# Fitting a nanobody to chloramphenicol phosphotransferase

The surface this nanobody covers on chloramphenicol phosphotransferase, from Rhizobium sp. Root1203, includes a helix carrying acidic side chains, a largely hydrophobic pocket and a loop of mixed charge. The binder reaches it mainly through CDR3, with CDR1 at the edge.

Target: MPRPYIILLNGVGSVGKSSIAKALQERVSNPLMHVQMDAFLEMLPKSLQKHSTTFTYSQIARDGTYEVVIGEGSVGKQLLHGMRCAVRAMAEAGLNLVVDDVLMGGDDPGFEEYRTLLSPFSFRTVGVLAKLETLEHREKSRGDRLHGLARWQFPRVHAGATYDLTVYSDDLSPTEIANKIVQVFDL

Starting binder: EVQLLESGGGLVQPGGSLRLSCAASGRTFSTYDMAWFRQAPGKERELVSEISSSGNTKYADSVKGRFTISRDNSKNTLYLQMNSLKPEDTAVYYCNAQRFRGFDAYSYWGQGTLVTVSS

Structure prediction before any mutation:
Amino acid sequence: MPRPYIILLNGVGSVGKSSIAKALQERVSNPLMHVQMDAFLEMLPKSLQKHSTTFTYSQIARDGTYEVVIGEGSVGKQLLHGMRCAVRAMAEAGLNLVVDDVLMGGDDPGFEEYRTLLSPFSFRTVGVLAKLETLEHREKSRGDRLHGLARWQFPRVHAGATYDLTVYSDDLSPTEIANKIVQVFDL
Amino acid sequence: EVQLLESGGGLVQPGGSLRLSCAASGRTFSTYDMAWFRQAPGKERELVSEISSSGNTKYADSVKGRFTISRDNSKNTLYLQMNSLKPEDTAVYYCNAQRFRGFDAYSYWGQGTLVTVSS
């Protein structure tokens, strides 16, 4: 059997990662599992999804706009670590995976933790970028988000990160990005 | 996602009472933090009261002791009982639902219901 492959999609929450994952699933011939951070977050008891031990949220006015600052508590960090371990376990089981995540650059251990855990497998990383103006427009156009999520995440998600492939969702549709992923990674 | 529709607004005399309702559509009403906001003409929208998904309540100082927020998750409905109404309570009242999960924060608004307290 070919070694299972894992594609990590990293980017700001409004950048279109889920649409890219779905397009990728339709494009490849072998079954590809879409692993979403949201599915793991839903495992928390409802009272703990917003809590000092898991995740905190502050909307802050700054220079005529807003940022939504997100903090992580000890249980939140444990859950995100557990998710990365679960991704490893799914790969051990022989599943091909596309992982939809929002990893902070710099000192965030998550990116390097994936590299360590997934080193026995074909692990490839895709940075999904867009201009801040595009991300804020998409955030507003959805109509169901607190404003400022993209603005806080934008300088943090890609800081210091090195990807196997970088794509810009300003310029390419989800289908076009999926096609490029298939071509570049020879899927 | 959730759609919100307020009702129960109207004209009332000072000292009177009104009960606002907010009907929510969607399967996940119980997961949302719910709130009532109000906006008087020429003023910014302000928080009136909130009730978390776990039932914890908070009130703006200006309404404490007079207003009671409640929710019925089986009916997907948020309520605001407003007693001892004053002219300064005149505003459009908005239902708000917020949900927080990981690196996402969701906020949904109703269209509002007008409360007029005339002396």

Residues are numbered sequentially along each chain, without an antibody numbering scheme. All structures and binding effects here are computed estimates that experiments would need to confirm. Each mutant is built on the current lead, initially the starting binder, and compared with it.

## CDR3 along the helix and loop

What does R101L do to the interaction with the target?

Prediction: It tightens it greatly. The binder's Arg101 makes salt bridges with the target's Asp38 and Glu42 and a backbone hydrogen bond to Tyr57. Leucine gives these up, but still packs against Asp38, Leu41 and Glu42 and adds Gln49, which also gains a hydrogen bond from the binder's Arg99. Despite the nearby acids, this spot seems to favor compact hydrophobic packing. R101L becomes the current lead.

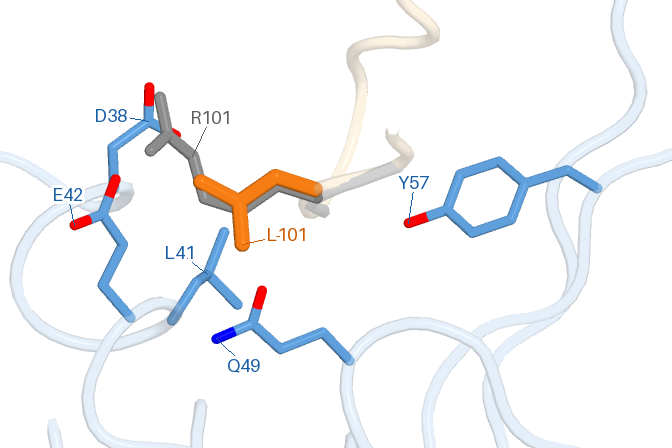
R101L beside the target's Asp38, Leu41, Glu42, Gln49 and Tyr57, with the old side chain gray, the new one orange and target residues blue. These views use one predicted model apiece and draw its polar contacts as dashes; the description keeps to bonds found in a majority of the models.

What happens to binding in the Y106T mutant?

Prediction: It likely goes down. The binder's Tyr106 rests against the target's Arg145, while threonine only grazes Asp144. The short side chain probably cannot replace the ring's broad contact, and tyrosine stays.

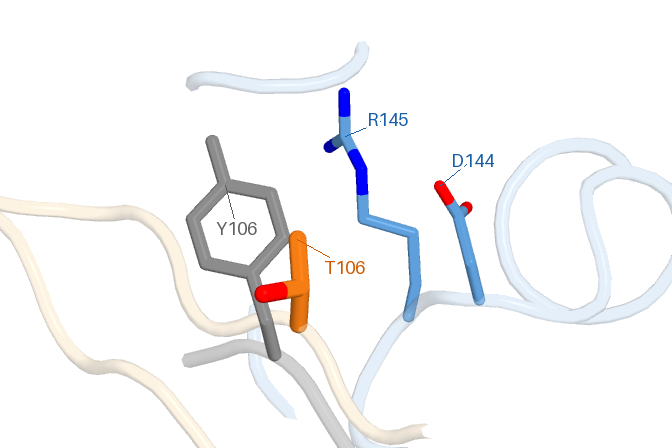
Y106T with the target's Asp144 and Arg145.

Does F100V damage the interface?

Prediction: No, binding likely holds. The binder's Phe100 touches the target's Lys50, Tyr57 and Leu146, and valine keeps only Tyr57. The pose shifts, trading salt bridges: the binder's Asp33 and Asp104 lose theirs, while its Glu50 gains one with the target's Arg145. New contacts may offset the lost packing. The edit is not kept.

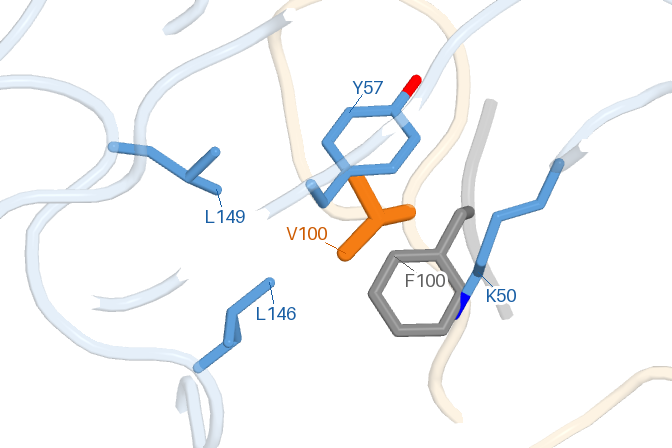
F100V with the target's Lys50, Tyr57, Leu146 and Leu149.

Relative to the current lead, is T31P+F103H a tighter or a looser binder?

Prediction: Looser. The binder's Phe103 sits in the pocket, against the target's Met37, Ile70, Val102 and Met104. Histidine loses Ile70 but hydrogen-bonds to Glu72 and the Val102 backbone. In CDR1, proline gives up most of Thr31's packing on the target's Lys46, and the binder's Asp33 loses its salt bridge. Either edit could be responsible, and both are dropped.

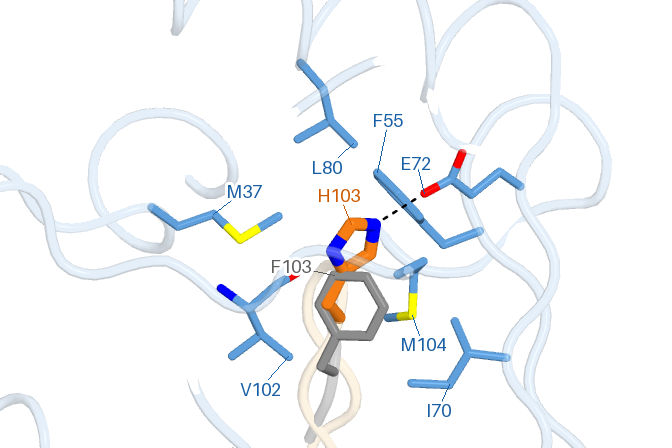
F103H among the target's Met37, Phe55, Ile70, Glu72, Leu80, Val102 and Met104.

Does binding get worse or better with Y108F?

Prediction: Most likely neither. At binder position 108, both rings pack against the target's Asp144, suggesting that the hydroxyl adds little. The lead is unchanged.

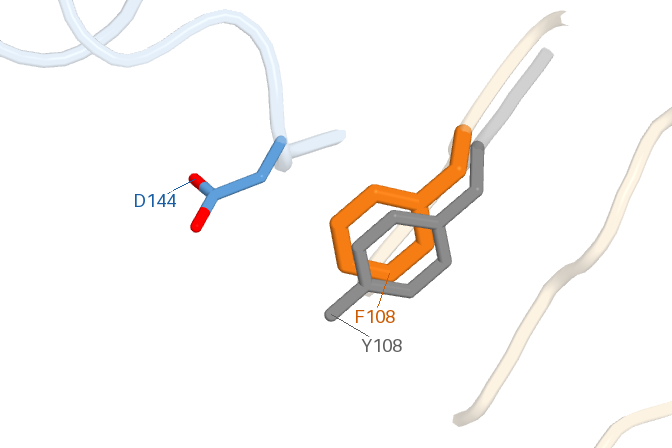
Y108F next to the target's Asp144.

How is binding affected by Q98W+S107A?

Prediction: Positively. The binder's Gln98 only brushes the target's Leu146, whereas tryptophan lies across Asp144, Arg145 and Leu146. Binder position 107 swaps a backbone hydrogen bond with Asp144 and packing on Leu146 for packing on Arg142.

The pose shifts, so that the binder's Asp33, Glu50 and Asn96 all engage the target's Arg145, while some contacts with Lys46 and Lys50 disappear. A better grip on the loop plausibly explains the gain, though the edits' shares cannot be separated. Both join the current lead.

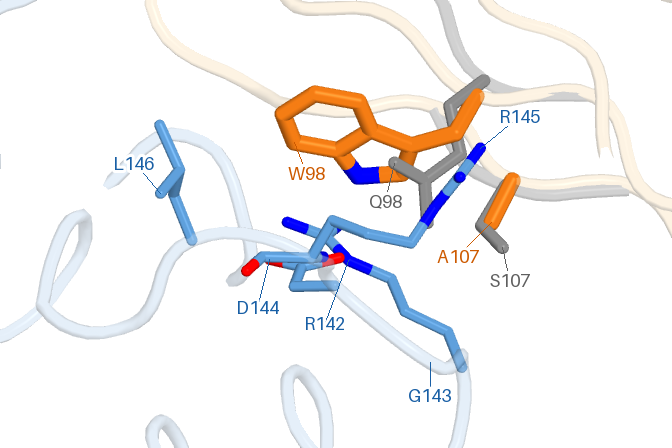
Q98W+S107A by the target's Arg142, Gly143, Asp144, Arg145 and Leu146, with the old binder laid onto the new pose.

## The pocket and its surroundings

What does A97V+F103M do to the interaction?

Prediction: Nothing notable; it holds. Binder position 97 has only a faint contact with the target's Arg145, as either alanine or valine. Met103 reproduces the pocket contacts of Phe103 except for the target's Leu80, so an aromatic ring appears optional here. Polar contacts elsewhere come and go, and neither edit is carried forward.

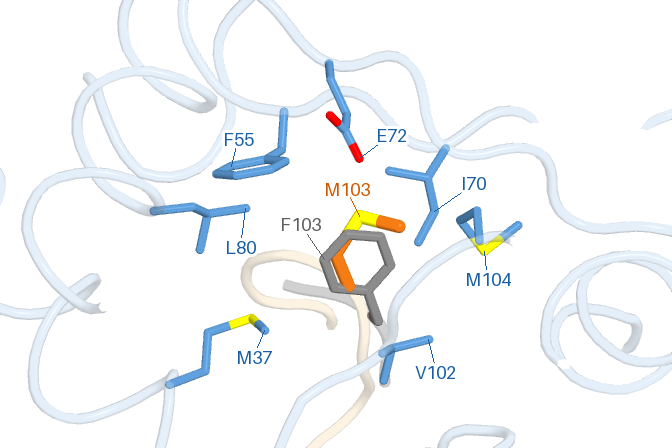
F103M among the target's Met37, Phe55, Ile70, Glu72, Leu80, Val102 and Met104.

What happens to binding in the S30D+A105L mutant?

Prediction: It likely falls. The binder's Asp30 gains a salt bridge with the target's Lys46, and Leu105 packs on Arg142 and Leu146 in place of alanine's backbone hydrogen bond to Arg142. However, the binder's Trp98 loses its packing on Asp144, and Asp33 its hydrogen bond to Arg145. The bulkier leucine may disturb the fit against the loop, although it is not tested alone. The pair is set aside.

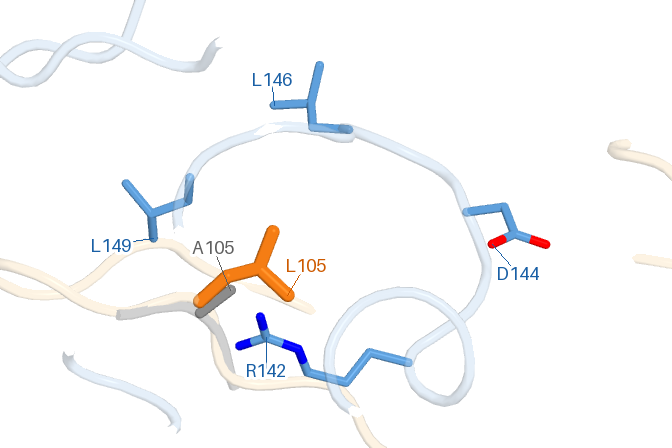
A105L with the target's Arg142, Asp144, Leu146 and Leu149.

Does F103R+D104S harm the interface?

Prediction: No, it likely benefits binding. The binder's Arg103 retains much of phenylalanine's packing and its backbone hydrogen bond to the target's Gln153. It adds salt bridges with Glu72 and Asp108 and a hydrogen bond to the Val102 backbone. Arginine's hydrocarbon stem and charged tip seem well matched to a greasy pocket with acids within reach.

Next door, serine removes the binder's Asp104, which had a salt bridge with the target's Arg142 but also sat near the like-charged Glu139. Relieving that repulsion may contribute too. The two edits enter the current lead together.

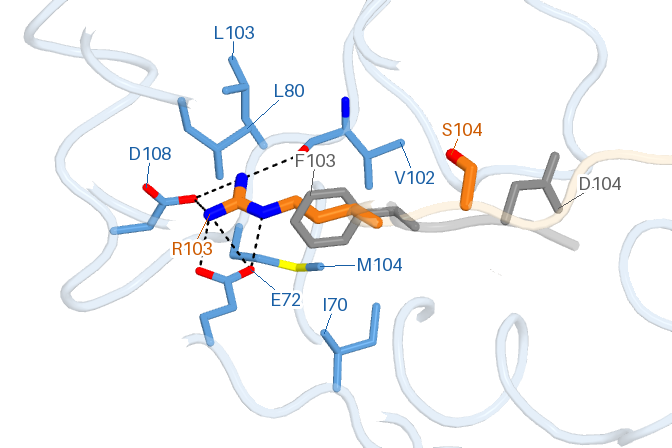
F103R+D104S with the target's Ile70, Glu72, Leu80, Val102, Leu103, Met104 and Asp108.

## The central stretch of CDR3

Is W98G a tighter or a looser binder than the current lead?

Prediction: Much looser. The binder's Trp98 hydrogen-bonds to the target's Asp144 and packs on Asp144 and Arg145, while glycine hardly reaches the loop. The salt bridge from the binder's Glu50 to Arg145 also goes. This single edit suggests that tryptophan anchors this side of the interface, though glycine's flexibility may add to the loss. Trp98 stays.

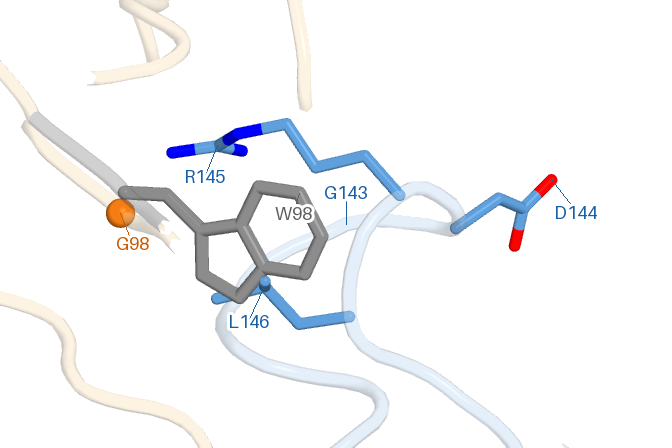
W98G beside the target's Gly143, Asp144, Arg145 and Leu146.

Does binding get better or worse with G102N?

Prediction: Far worse, most likely. The binder's Gly102 makes a backbone hydrogen bond to the target's Tyr57. With asparagine, the complex cannot be modelled reliably, so there are no new contacts to interpret. Limited room is a reasonable guess, and glycine remains.

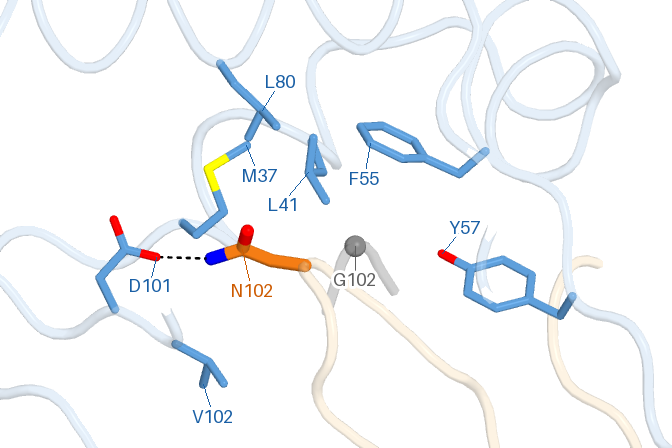
G102N with the target's Met37, Leu41, Phe55, Tyr57, Leu80, Asp101 and Val102.

How does L101F+S104I affect binding?

Prediction: Negatively. The binder's Phe101 keeps leucine's contacts with the target's Leu41 and Gln49, trades Asp38 for Glu42 and adds a backbone hydrogen bond to Tyr57. Ile104 packs on the target's Gly13 and Val102, which serine only skims. Meanwhile, the binder's Asn96 loses a hydrogen bond and Arg99 loses packing. The contacts give no clear explanation, though extra bulk may displace neighbors. Neither edit is kept.

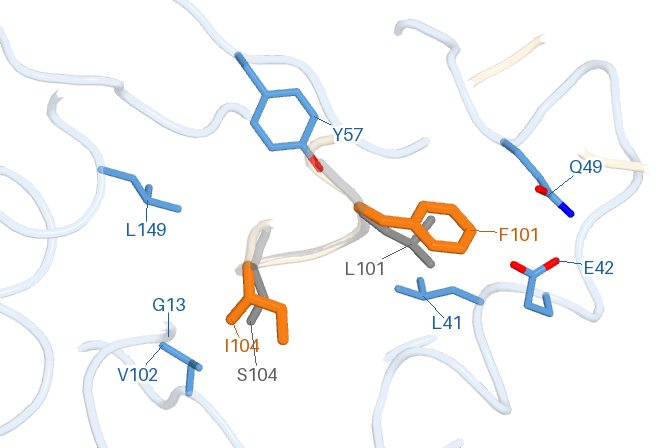
L101F+S104I with the target's Gly13, Leu41, Glu42, Gln49, Tyr57, Val102 and Leu149.

What does F100W+L101V do to the interaction?

Prediction: It loosens it. The binder's Trp100 gains the target's Lys50 but loses Leu149. The shorter Val101 touches Met37 and Asp38, giving up Leu41 and Gln49. The binder's Arg103 also loses packing on Met37 and Leu80, so the pair may unsettle the pocket fit. The current lead stands.

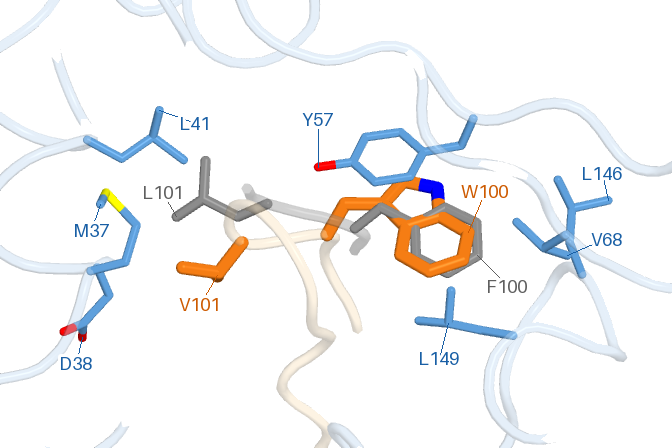
F100W+L101V with the target's Met37, Asp38, Leu41, Tyr57, Val68, Leu146 and Leu149.

What happens to binding in the A35Q+G102V mutant?

Prediction: It likely drops sharply. In the lead, the binder's Ala35 is at the fringe of the target's Arg145, and Gly102 bonds to Tyr57. The mutant yields no trustworthy arrangement of the complex. Crowding at position 102 would fit the asparagine result, but Gln35 could also be at fault. Both edits are discarded.

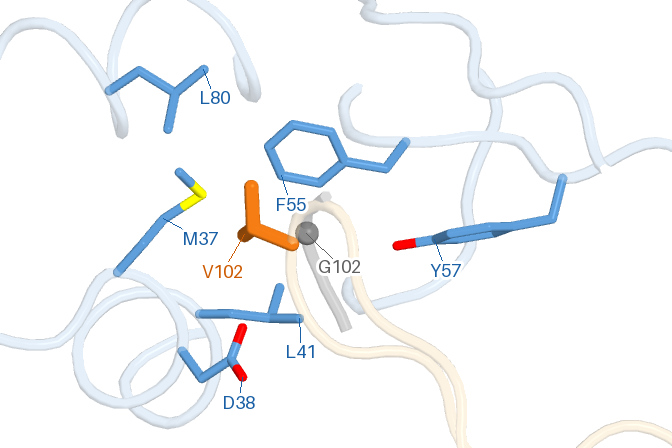
G102V with the target's Met37, Asp38, Leu41, Phe55, Tyr57 and Leu80.

Does G102A+A105S damage the interface?

Prediction: No, binding likely holds. The binder's Ala102 keeps the backbone hydrogen bond to the target's Tyr57 and packs on Met37, Leu41 and Phe55, so a methyl group apparently fits. Ser105 adds hydrogen bonds to the target's Arg142 and Asp144, where alanine had little contact. The binder's Asp33 and Glu50 lose their bonds to Arg145, perhaps cancelling these gains. The pair is not adopted.

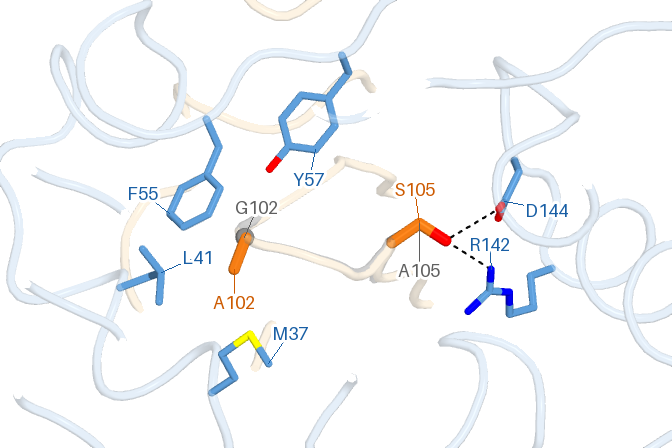
G102A+A105S with the target's Met37, Leu41, Phe55, Tyr57, Arg142 and Asp144.

## What this target wants from a binder

The best design overall carries Q98W+R101L+F103R+D104S+S107A. It is predicted to bind far better than the starting nanobody, with a confidently modelled interface.

Final binder: EVQLLESGGGLVQPGGSLRLSCAASGRTFSTYDMAWFRQAPGKERELVSEISSSGNTKYADSVKGRFTISRDNSKNTLYLQMNSLKPEDTAVYYCNAWRFLGRSAYAYWGQGTLVTVSS

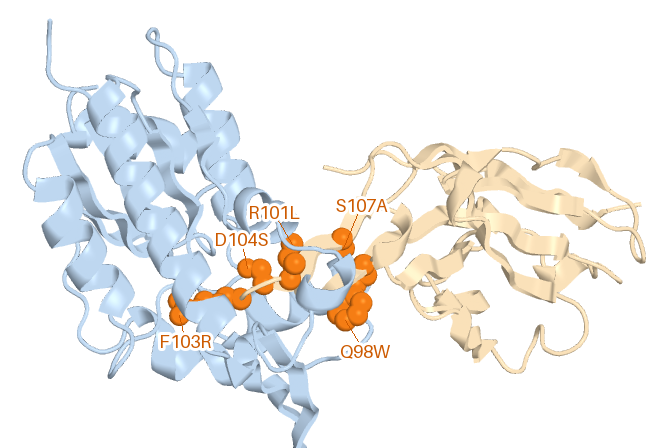
The final complex, with the target pale blue, the binder pale orange and side chains that differ from the start as orange spheres.

The predictions favor an interface built around binder positions 98, 101 and 103. At 98, they favor tryptophan lying against the target's Asp144 and Arg145, with the binder's Asp33, Glu50 and Asn96 also holding Arg145. At 101, they favor leucine against the target's Leu41 and Gln49. At 103, they favor a long side chain that fills the pocket, with arginine reaching the target's Glu72 and Asp108. The evidence for Arg103 is shared with Ser104, as the gain from introducing Trp98 is shared with Ala107.

Around these anchors, the predictions favor glycine at binder position 102, with alanine a possible substitute, and tyrosine over threonine at 106. They argue against stripping the side chain from 98 or going beyond alanine at 102. More tentatively, since these edits came in pairs, they disfavor bulk at 104 and 105 and resizing Leu101. An added salt bridge or hydrogen bond does not reliably improve predicted binding here, so weigh it against the contacts lost nearby.